Our starting design is a 63-residue minibinder, two helices joined by a long loop, and its target is a bacterial phosphoesterase. The design has no well-defined way of sitting on that target, so we begin without contacts we can trust. All structures and outcomes here are computed predictions, and none has been checked by experiment.

The target: MHILVVSDSHGNTSNLKEAMLRHPEITRVLHCGDGEADIVALSAAYPSVRFDAVRGNCDLGALFPLRRLLRIAGRRIFMTHGHSYGTKYGVELLLERGRKDRADVVLFGHTHRRLIERQDGILLVNPGSIEGRFPARMATYVVLDLGDGVVTAEGYEL

The starting binder: MTKEELKALKKEAREILKELRKRLQSKGYIDEDGKGPYLGQLTAEERKMMDRLAAIAYAILAQ

Modelled complex:
Amino acid sequence: MHILVVSDSHGNTSNLKEAMLRHPEITRVLHCGDGEADIVALSAAYPSVRFDAVRGNCDLGALFPLRRLLRIAGRRIFMTHGHSYGTKYGVELLLERGRKDRADVVLFGHTHRRLIERQDGILLVNPGSIEGRFPARMATYVVLDLGDGVVTAEGYEL
Amino acid sequence: MTKEELKALKKEAREILKELRKRLQSKGYIDEDGKGPYLGQLTAEERKMMDRLAAIAYAILAQ
């Protein structure tokens, strides 16, 4: 099973739609925050796609939770935007939470910097920003592979 | 938009948000520990409220 992971769309649904178009077999999208309005709009346009999201610091805070622990294909996926975990100063608080929850994957956003690392058996992923605006930033996302083996992630750029 | 229009939109958003959270909390959709809305299970009225919040967010972003 493959999952599209995006974050920080900040009103740019065009890049998110392009990422979905590049991976038409993927029917599940995880959004790590700062795109609440974008996910509401896309869920109406793509009813066959399941969107799960968390609240970022720039969201109006309508309904998405600050954090989620998802169970997908037998994997425990902890998801948060990261602004409550000091992620601009490092990832240790996220890793502590991941260990507490026995997470296989920890997903976050906020920094707009793509990160794919494995620490303490936890796959730590920030997809970067799918917005990818000035100055000279690439729009990025990640695809998770929840196959029978170890969970892996592959980074993409638009 | 004018300063008064922006203030009115923010007020409307806060009112919608308060009511929508109340409804979702009464259904056991709690936002702190891994619960969140499964958008396909919302009533038509709840969906309408979410759509209006998205529209307000886009209007504010356009400033």

Every substitution is in the binder, and each step is compared with the working design, the best one so far.

## Step 1: Y38S and Y58V

We begin with two tyrosines, Y38 in the loop and Y58 in the second helix, neither with a known partner. Y38S and Y58V together are predicted to weaken binding. The variant still has no reliable placement, so contacts cannot tell us why.

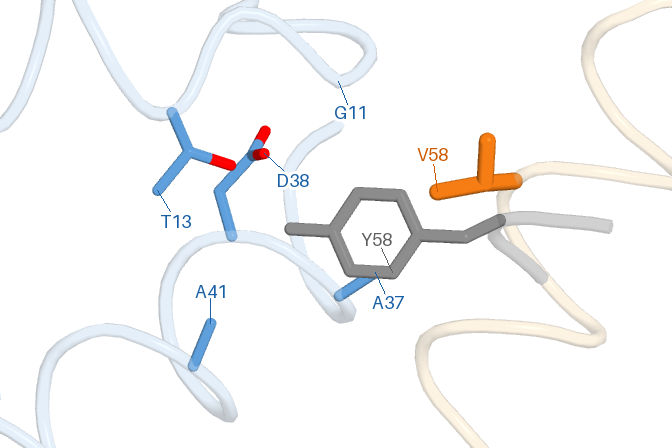
Y58V near target G11, A37 and D38, with the old side chain gray, the new one orange and target residues blue. Throughout, dashed lines are the polar contacts of just the one model drawn; the discussion ignores those that don't recur across predictions.

## Step 2: S26P and Y58R

Next, S26P stiffens the loop and Y58R puts a positive charge on the second helix, again at positions without established contacts. The pair ranks lower. With no dependable pose to interpret, we stay with the starting design.

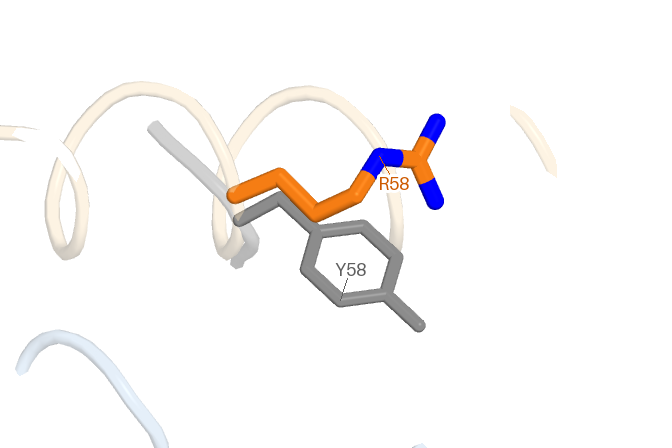
Y58R, with no target residue close enough to draw.

## Step 3: L20Q, R21T, G34A and A54P

L20Q and R21T change the first helix, G34A the loop and A54P the second helix. None of the old residues has a trustworthy contact. The modelled interaction gets weaker, and the binder remains unplaced. Proline tends to disrupt helices, but we cannot single it out.

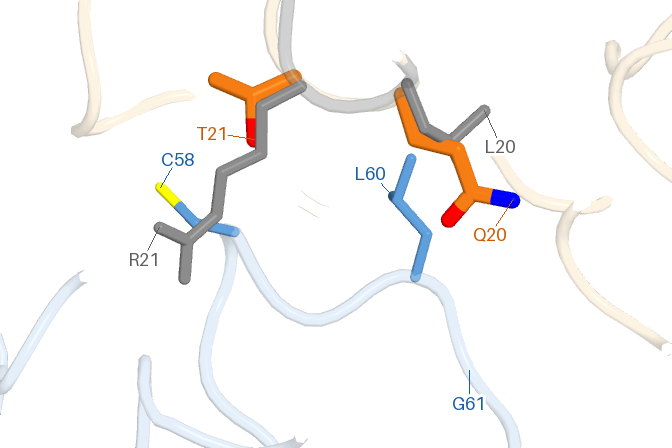
R21T and L20Q near target C58, L60 and G61.

## Step 4: S26P and G28D

Now S26P is paired with G28D, replacing two small loop residues that have no defined partners. The result is a large predicted gain, and this becomes the working design.

For the first time, the binder has a convincing pose. P26 rests on target L63. D28 forms a salt bridge with target R55, packs against L66, and makes backbone-to-backbone hydrogen bonds with L66 and R67. Plausibly, losing a flexible glycine and gaining a proline steadies the loop, while the acid anchors it. S26P did not deliver a pose in step 2, which points toward D28 or the combination.

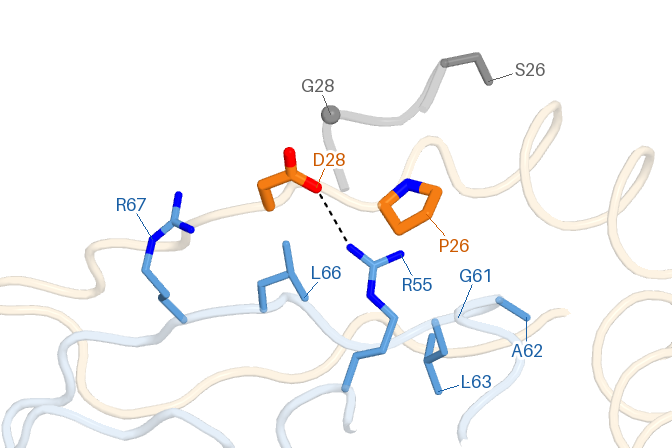
G28D and S26P with target R55, L63, L66 and R67.

## Step 5: R21K and G34D

Binder R21, in the first helix, hydrogen-bonds to the backbone of target G61, close to the like charge of R55. G34, in the loop, only grazes target R71. With R21K and G34D, the ranking is essentially unchanged, and we keep the working design.

K21 loses the hydrogen bond. D34 gains a salt bridge to target R28 and a backbone hydrogen bond to R50, and binder R47 now packs on target A44. Gains and losses may simply cancel.

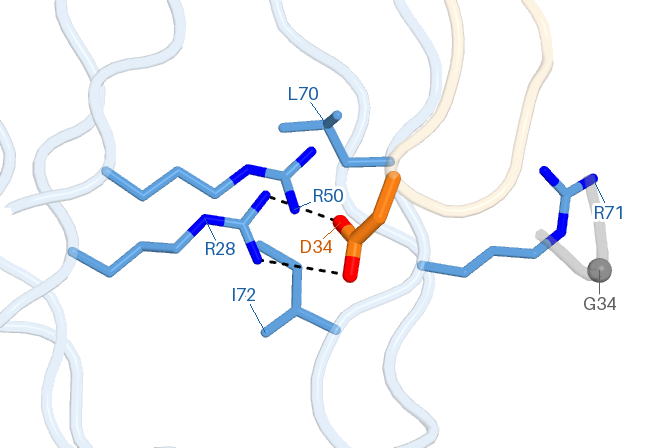
G34D with target R28, R50 and R71.

## Step 6: E15K, Y29F, L39P and D51Y

E15K changes a first-helix residue with no steady contact. In the loop, Y29F alters a ring lying on target R67, R68 and L69, and L39P replaces a leucine on target F64. D51Y swaps a second-helix acid that just brushes target V40. The set is predicted to strengthen binding, and we carry all four forward.

F29 keeps the same partners, P39 spreads across target V40, S43 and F64, and Y51 covers A41. K15 stays uninvolved. Elsewhere, the first helix and P26 gain contacts around target L60, A62 and L63, while the second helix loses some at A37 and V40. Better coverage of nonpolar surface is a likely reason, though no single substitution can claim it.

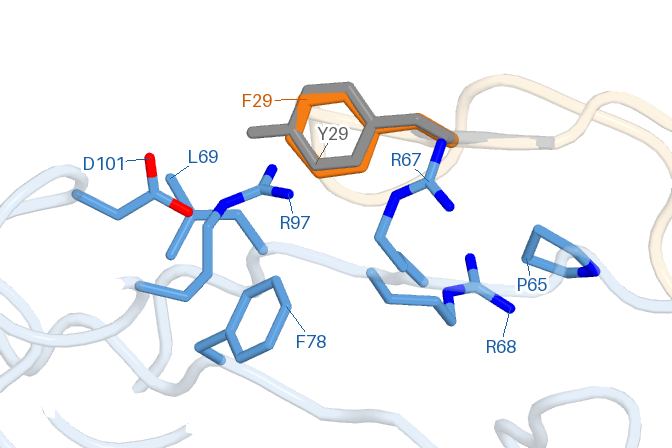
Y29F with target R67, R68 and L69.

## Step 7: R21K and K35R

R21 now hydrogen-bonds to the backbone of target L60 and G61, and loop residue K35 scarcely reaches target R68. R21K and K35R both preserve charge. The variant is far inferior by the score.

K21 moves to target A62 and L63, hydrogen-bonding to the A62 backbone, while R35 remains peripheral. Binder D31 also loses its salt bridge to target R71. That may matter, since R21K came with no net penalty in step 5 and is hard to blame alone.

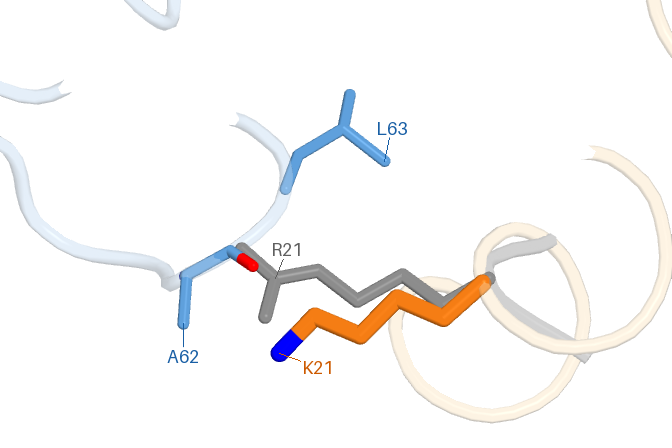
R21K with target A62 and L63.

## Step 8: P26V and M50L

P26 sits on target A62 and L63, and M50, in the second helix, spans target E36, V40 and A62. We try P26V and M50L. The modelled interaction becomes much weaker.

V26 keeps only L63, and L50 only V40. Being hydrophobic seems insufficient here: proline's ring and methionine's long, flexible chain probably fit in ways that branched replacements cannot.

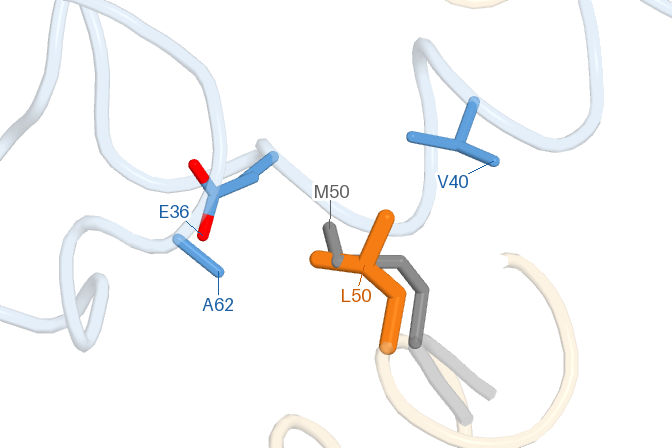
M50L with target E36, V40 and A62.

## Step 9: T2S and M49A

T2S, at the amino terminus, and M49A, in the second helix, trim residues that make no lasting contact with the target. The outcome is a predicted loss. The new residues make none either, so the contacts leave this unexplained.

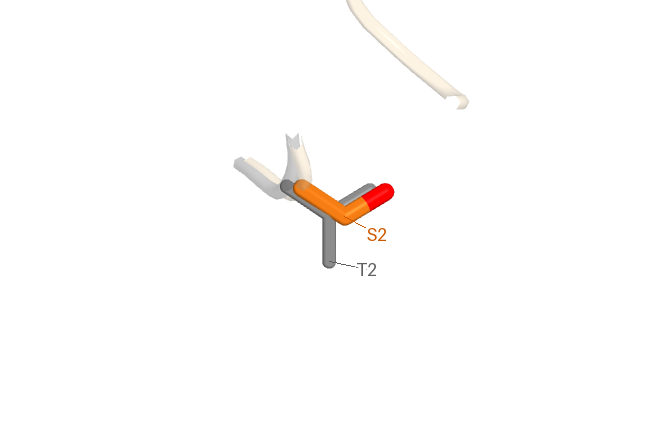
T2S, with no target residue near enough to show.

## Step 10: K27I and D33E

In the loop, K27 lightly touches target R55 and F64 through L66. D33 forms salt bridges with target R28 and R50, though it also lies near the acidic D52. K27I with D33E ranks far lower.

I27 is as marginal as the lysine was, but E33 loses the salt bridges and merely skims target R71. Glutamate's extra carbon may put the same charge in a less useful place, although K27I could contribute too.

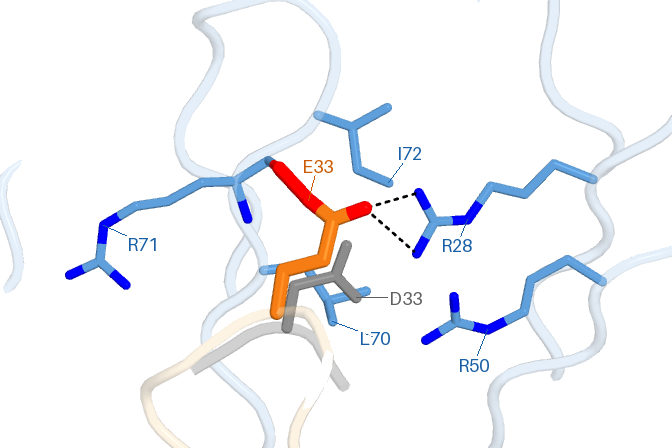
D33E with target R28, R50 and R71.

## Step 11: Y38K and A44D

Binder Y38 leans on target R50, while binder A44, early in the second helix, has no steady partner. Y38K and A44D make both positions charged. They are predicted to weaken binding sharply, and the binder no longer settles into a reliable pose. This pair alone cannot tell us which change is responsible.

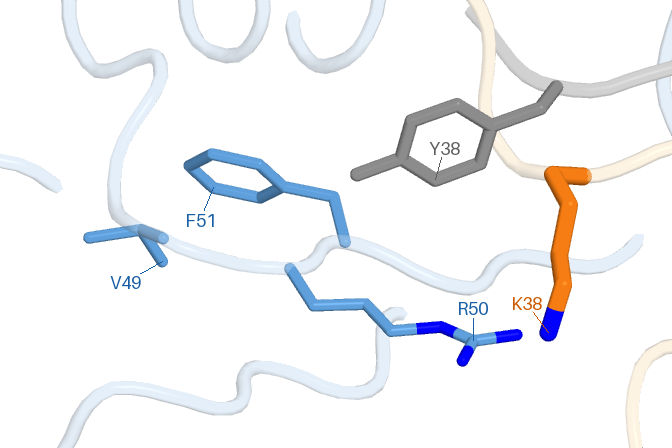
Y38K with target V49, R50 and F51.

## Step 12: E45G and Y58R

Both positions belong to the second helix. E45 has no regular target contact, whereas Y58 packs on target H10 and G11 and hydrogen-bonds to the G11 backbone. E45G with Y58R is superior by the score and becomes the working design.

G45 stays clear of the target, and R58 hardly touches the tyrosine's former partners, so contacts do not account for the gain. Notice that Y58R was part of a loss in step 2, with a different companion and background.

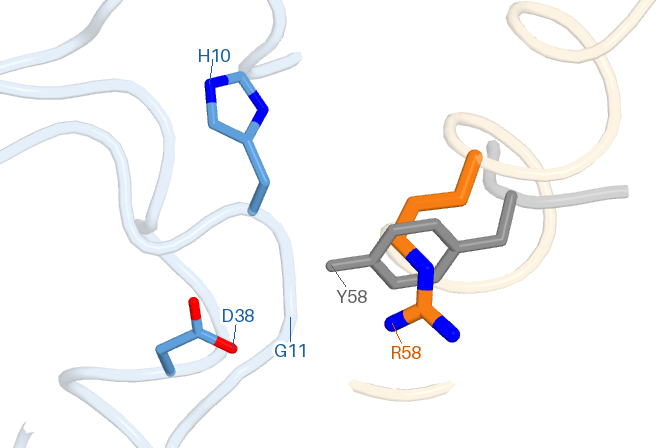
Y58R with target H10, G11 and D38.

## Step 13: A44D and M49A

A44D and M49A now come together, at two second-helix positions without steady target contacts. We get a large predicted loss, and the pose becomes uncertain.

A44D has now accompanied this collapse twice, whereas the M49A variant in step 9 kept its pose. That makes the aspartate the stronger suspect, perhaps through an effect on the binder's own structure.

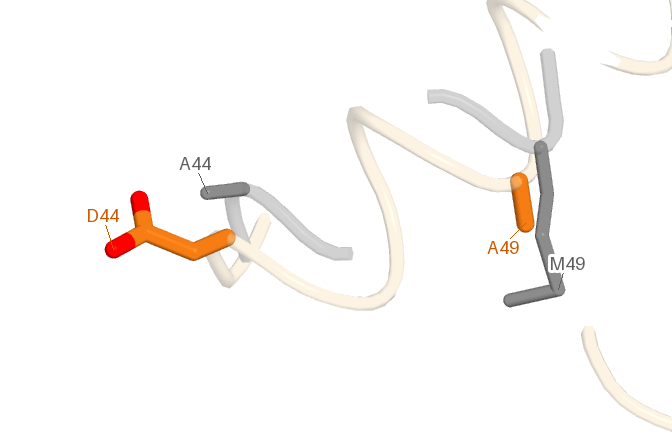
A44D and M49A, with no target residue within drawing range.

## Step 14: Y38K and Q63L

By now Y38 only brushes target R50, and Q63, at the binder's carboxyl end, has no stable partner. With Y38K and Q63L the modelled interaction gets stronger, and both join the working design.

Neither new residue holds a steady contact, and binder E32 even loses a backbone hydrogen bond to target L69, so the interface offers no clear explanation. But K38 can evidently be accommodated, which adds to our suspicion of A44D in step 11.

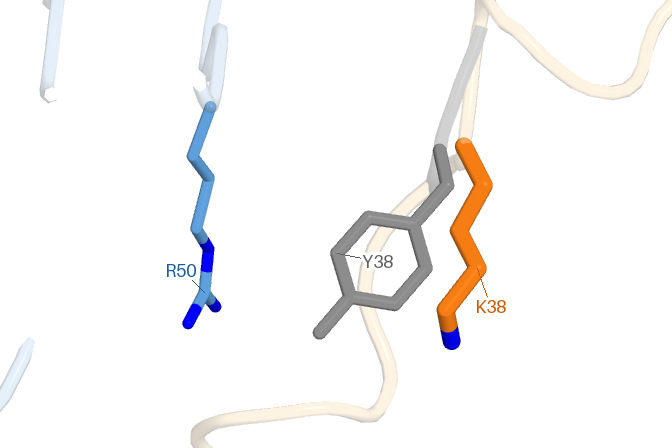
Y38K with target R50.

## Step 15: P26L and L53F

P26L enlarges the loop residue on target A62 and L63, and L53F enlarges a second-helix residue on target L60. The variant ranks much lower and cannot be placed with confidence. Crowding at either site is possible. It is also the second replacement of P26 to accompany a large loss, consistent with a need for its rigid ring.

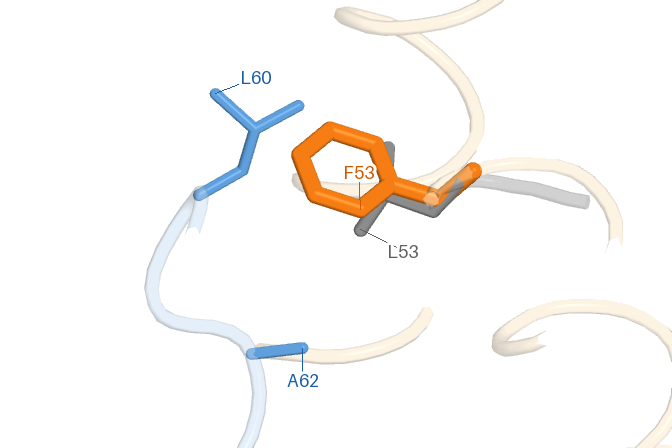
L53F with target L60 and A62.

## Step 16: D28N, F29Y, P37W and A54F

In the loop, D28N neutralizes the partner of target R55, F29Y adds a hydroxyl to the ring on target R67 through L69, and P37W replaces a proline on target L63 through P65. In the second helix, A54F enlarges a residue just touching target A37. The predicted loss is large.

The binder shifts. Y29 gains contacts, including hydrogen bonds to target R97 and D101, and F54 packs on target E36 and A37. However, N28 has no steady partner, W37 misses target P65, and P26 leaves target A62 and L63 for P65. The new contacts apparently cannot make up for dislodging the loop's anchors.

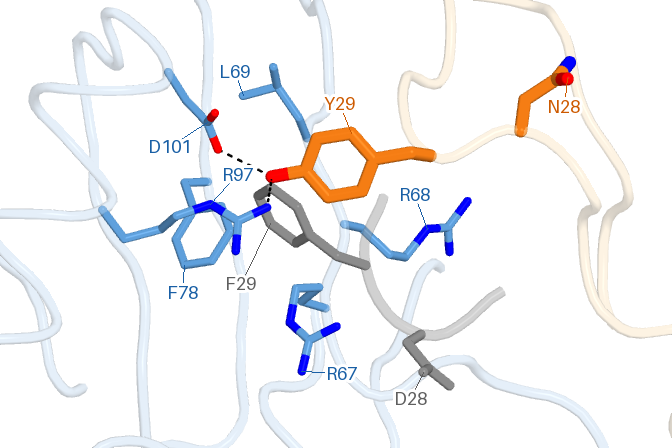
F29Y and D28N with target R67, R68, L69, R97 and D101.

## Step 17: A13Q, K27R, D28S and F29L

A13Q changes a first-helix residue at the edge of target L60, and K27R a loosely touching loop residue. D28S removes the acid facing target R55, and F29L the ring on target R67 through L69. Binding is predicted to be far weaker, with no clear pose left. Losing D28's charge again is a plausible cause, though the other substitutions prevent a firm assignment.

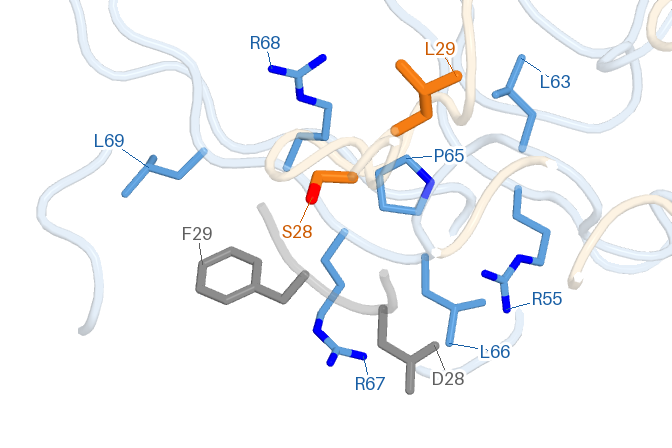
F29L and D28S with target R55 and L66 through L69.

## Step 18: R21M and A57I

R21M removes the side chain that hydrogen-bonds to target G61, along with its charge near R55. A57I puts a branched residue where the second helix meets target L60. This pair is markedly inferior by the score, and the placement becomes unreliable. Isoleucine may be too bulky there, or methionine may miss the polar contact.

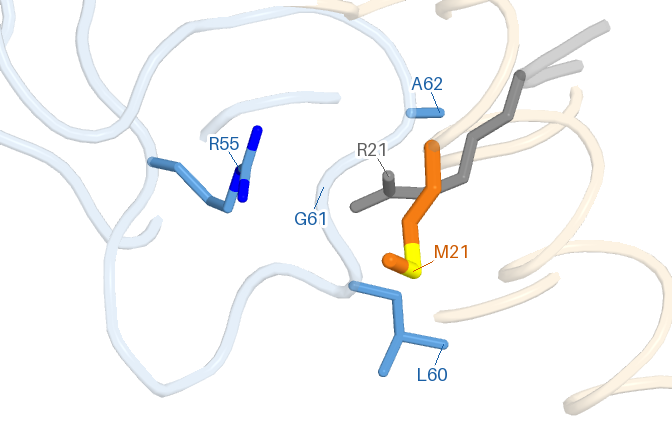
R21M with target R55, L60 and G61.

## Step 19: A13G and L53D

A13 lightly touches target L60, and L53 packs against it. We substitute A13G and L53D. The modelled interaction weakens greatly, leaving no credible pose. Glycine tends to loosen a helix, and aspartate is a poor partner for leucine, so either could undermine this patch.

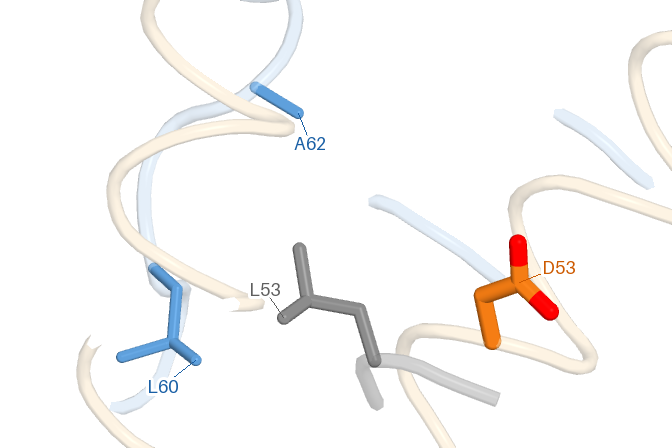
L53D with target L60 and A62.

## What this target wants

The best design is the one from step 14, which ranks far above the start and has a confidently predicted interface. It carries E15K, S26P, G28D, Y29F, Y38K, L39P, E45G, D51Y, Y58R and Q63L.

Its sequence: MTKEELKALKKEARKILKELRKRLQPKDFIDEDGKGPKPGQLTAGERKMMYRLAAIARAILAL

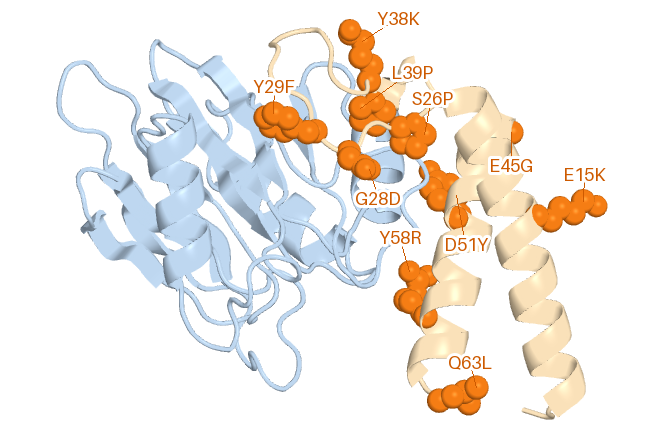
The final complex, with the target pale blue, the binder pale orange and side chains that differ from the start as orange spheres.

The predictions favor, first, a loop lying along target L66 through L69, held by backbone hydrogen bonds from binder D28 and I30, with an aromatic ring at 29. Aspartates at binder 28 and 31 answer target R55 and R71, and aspartate also looks preferable to glutamate at 33.

Second, they favor closely fitted nonpolar side chains over target L60 through P65. The binder supplies L17, L20, L24, L53 and the small A57 from its helices, and prolines at 26, 37 and 39 from its loop, while R21 hydrogen-bonds to the target backbone. The neighboring target helix, around V40 and A41, is covered by binder P39, L42, R47, M50 and Y51.

They argue against neutralizing D28, replacing P26, shortening M50, adding bulk or charge against target L60, and placing aspartate at binder 44. Because substitutions always came in groups, each of these warnings remains an inference.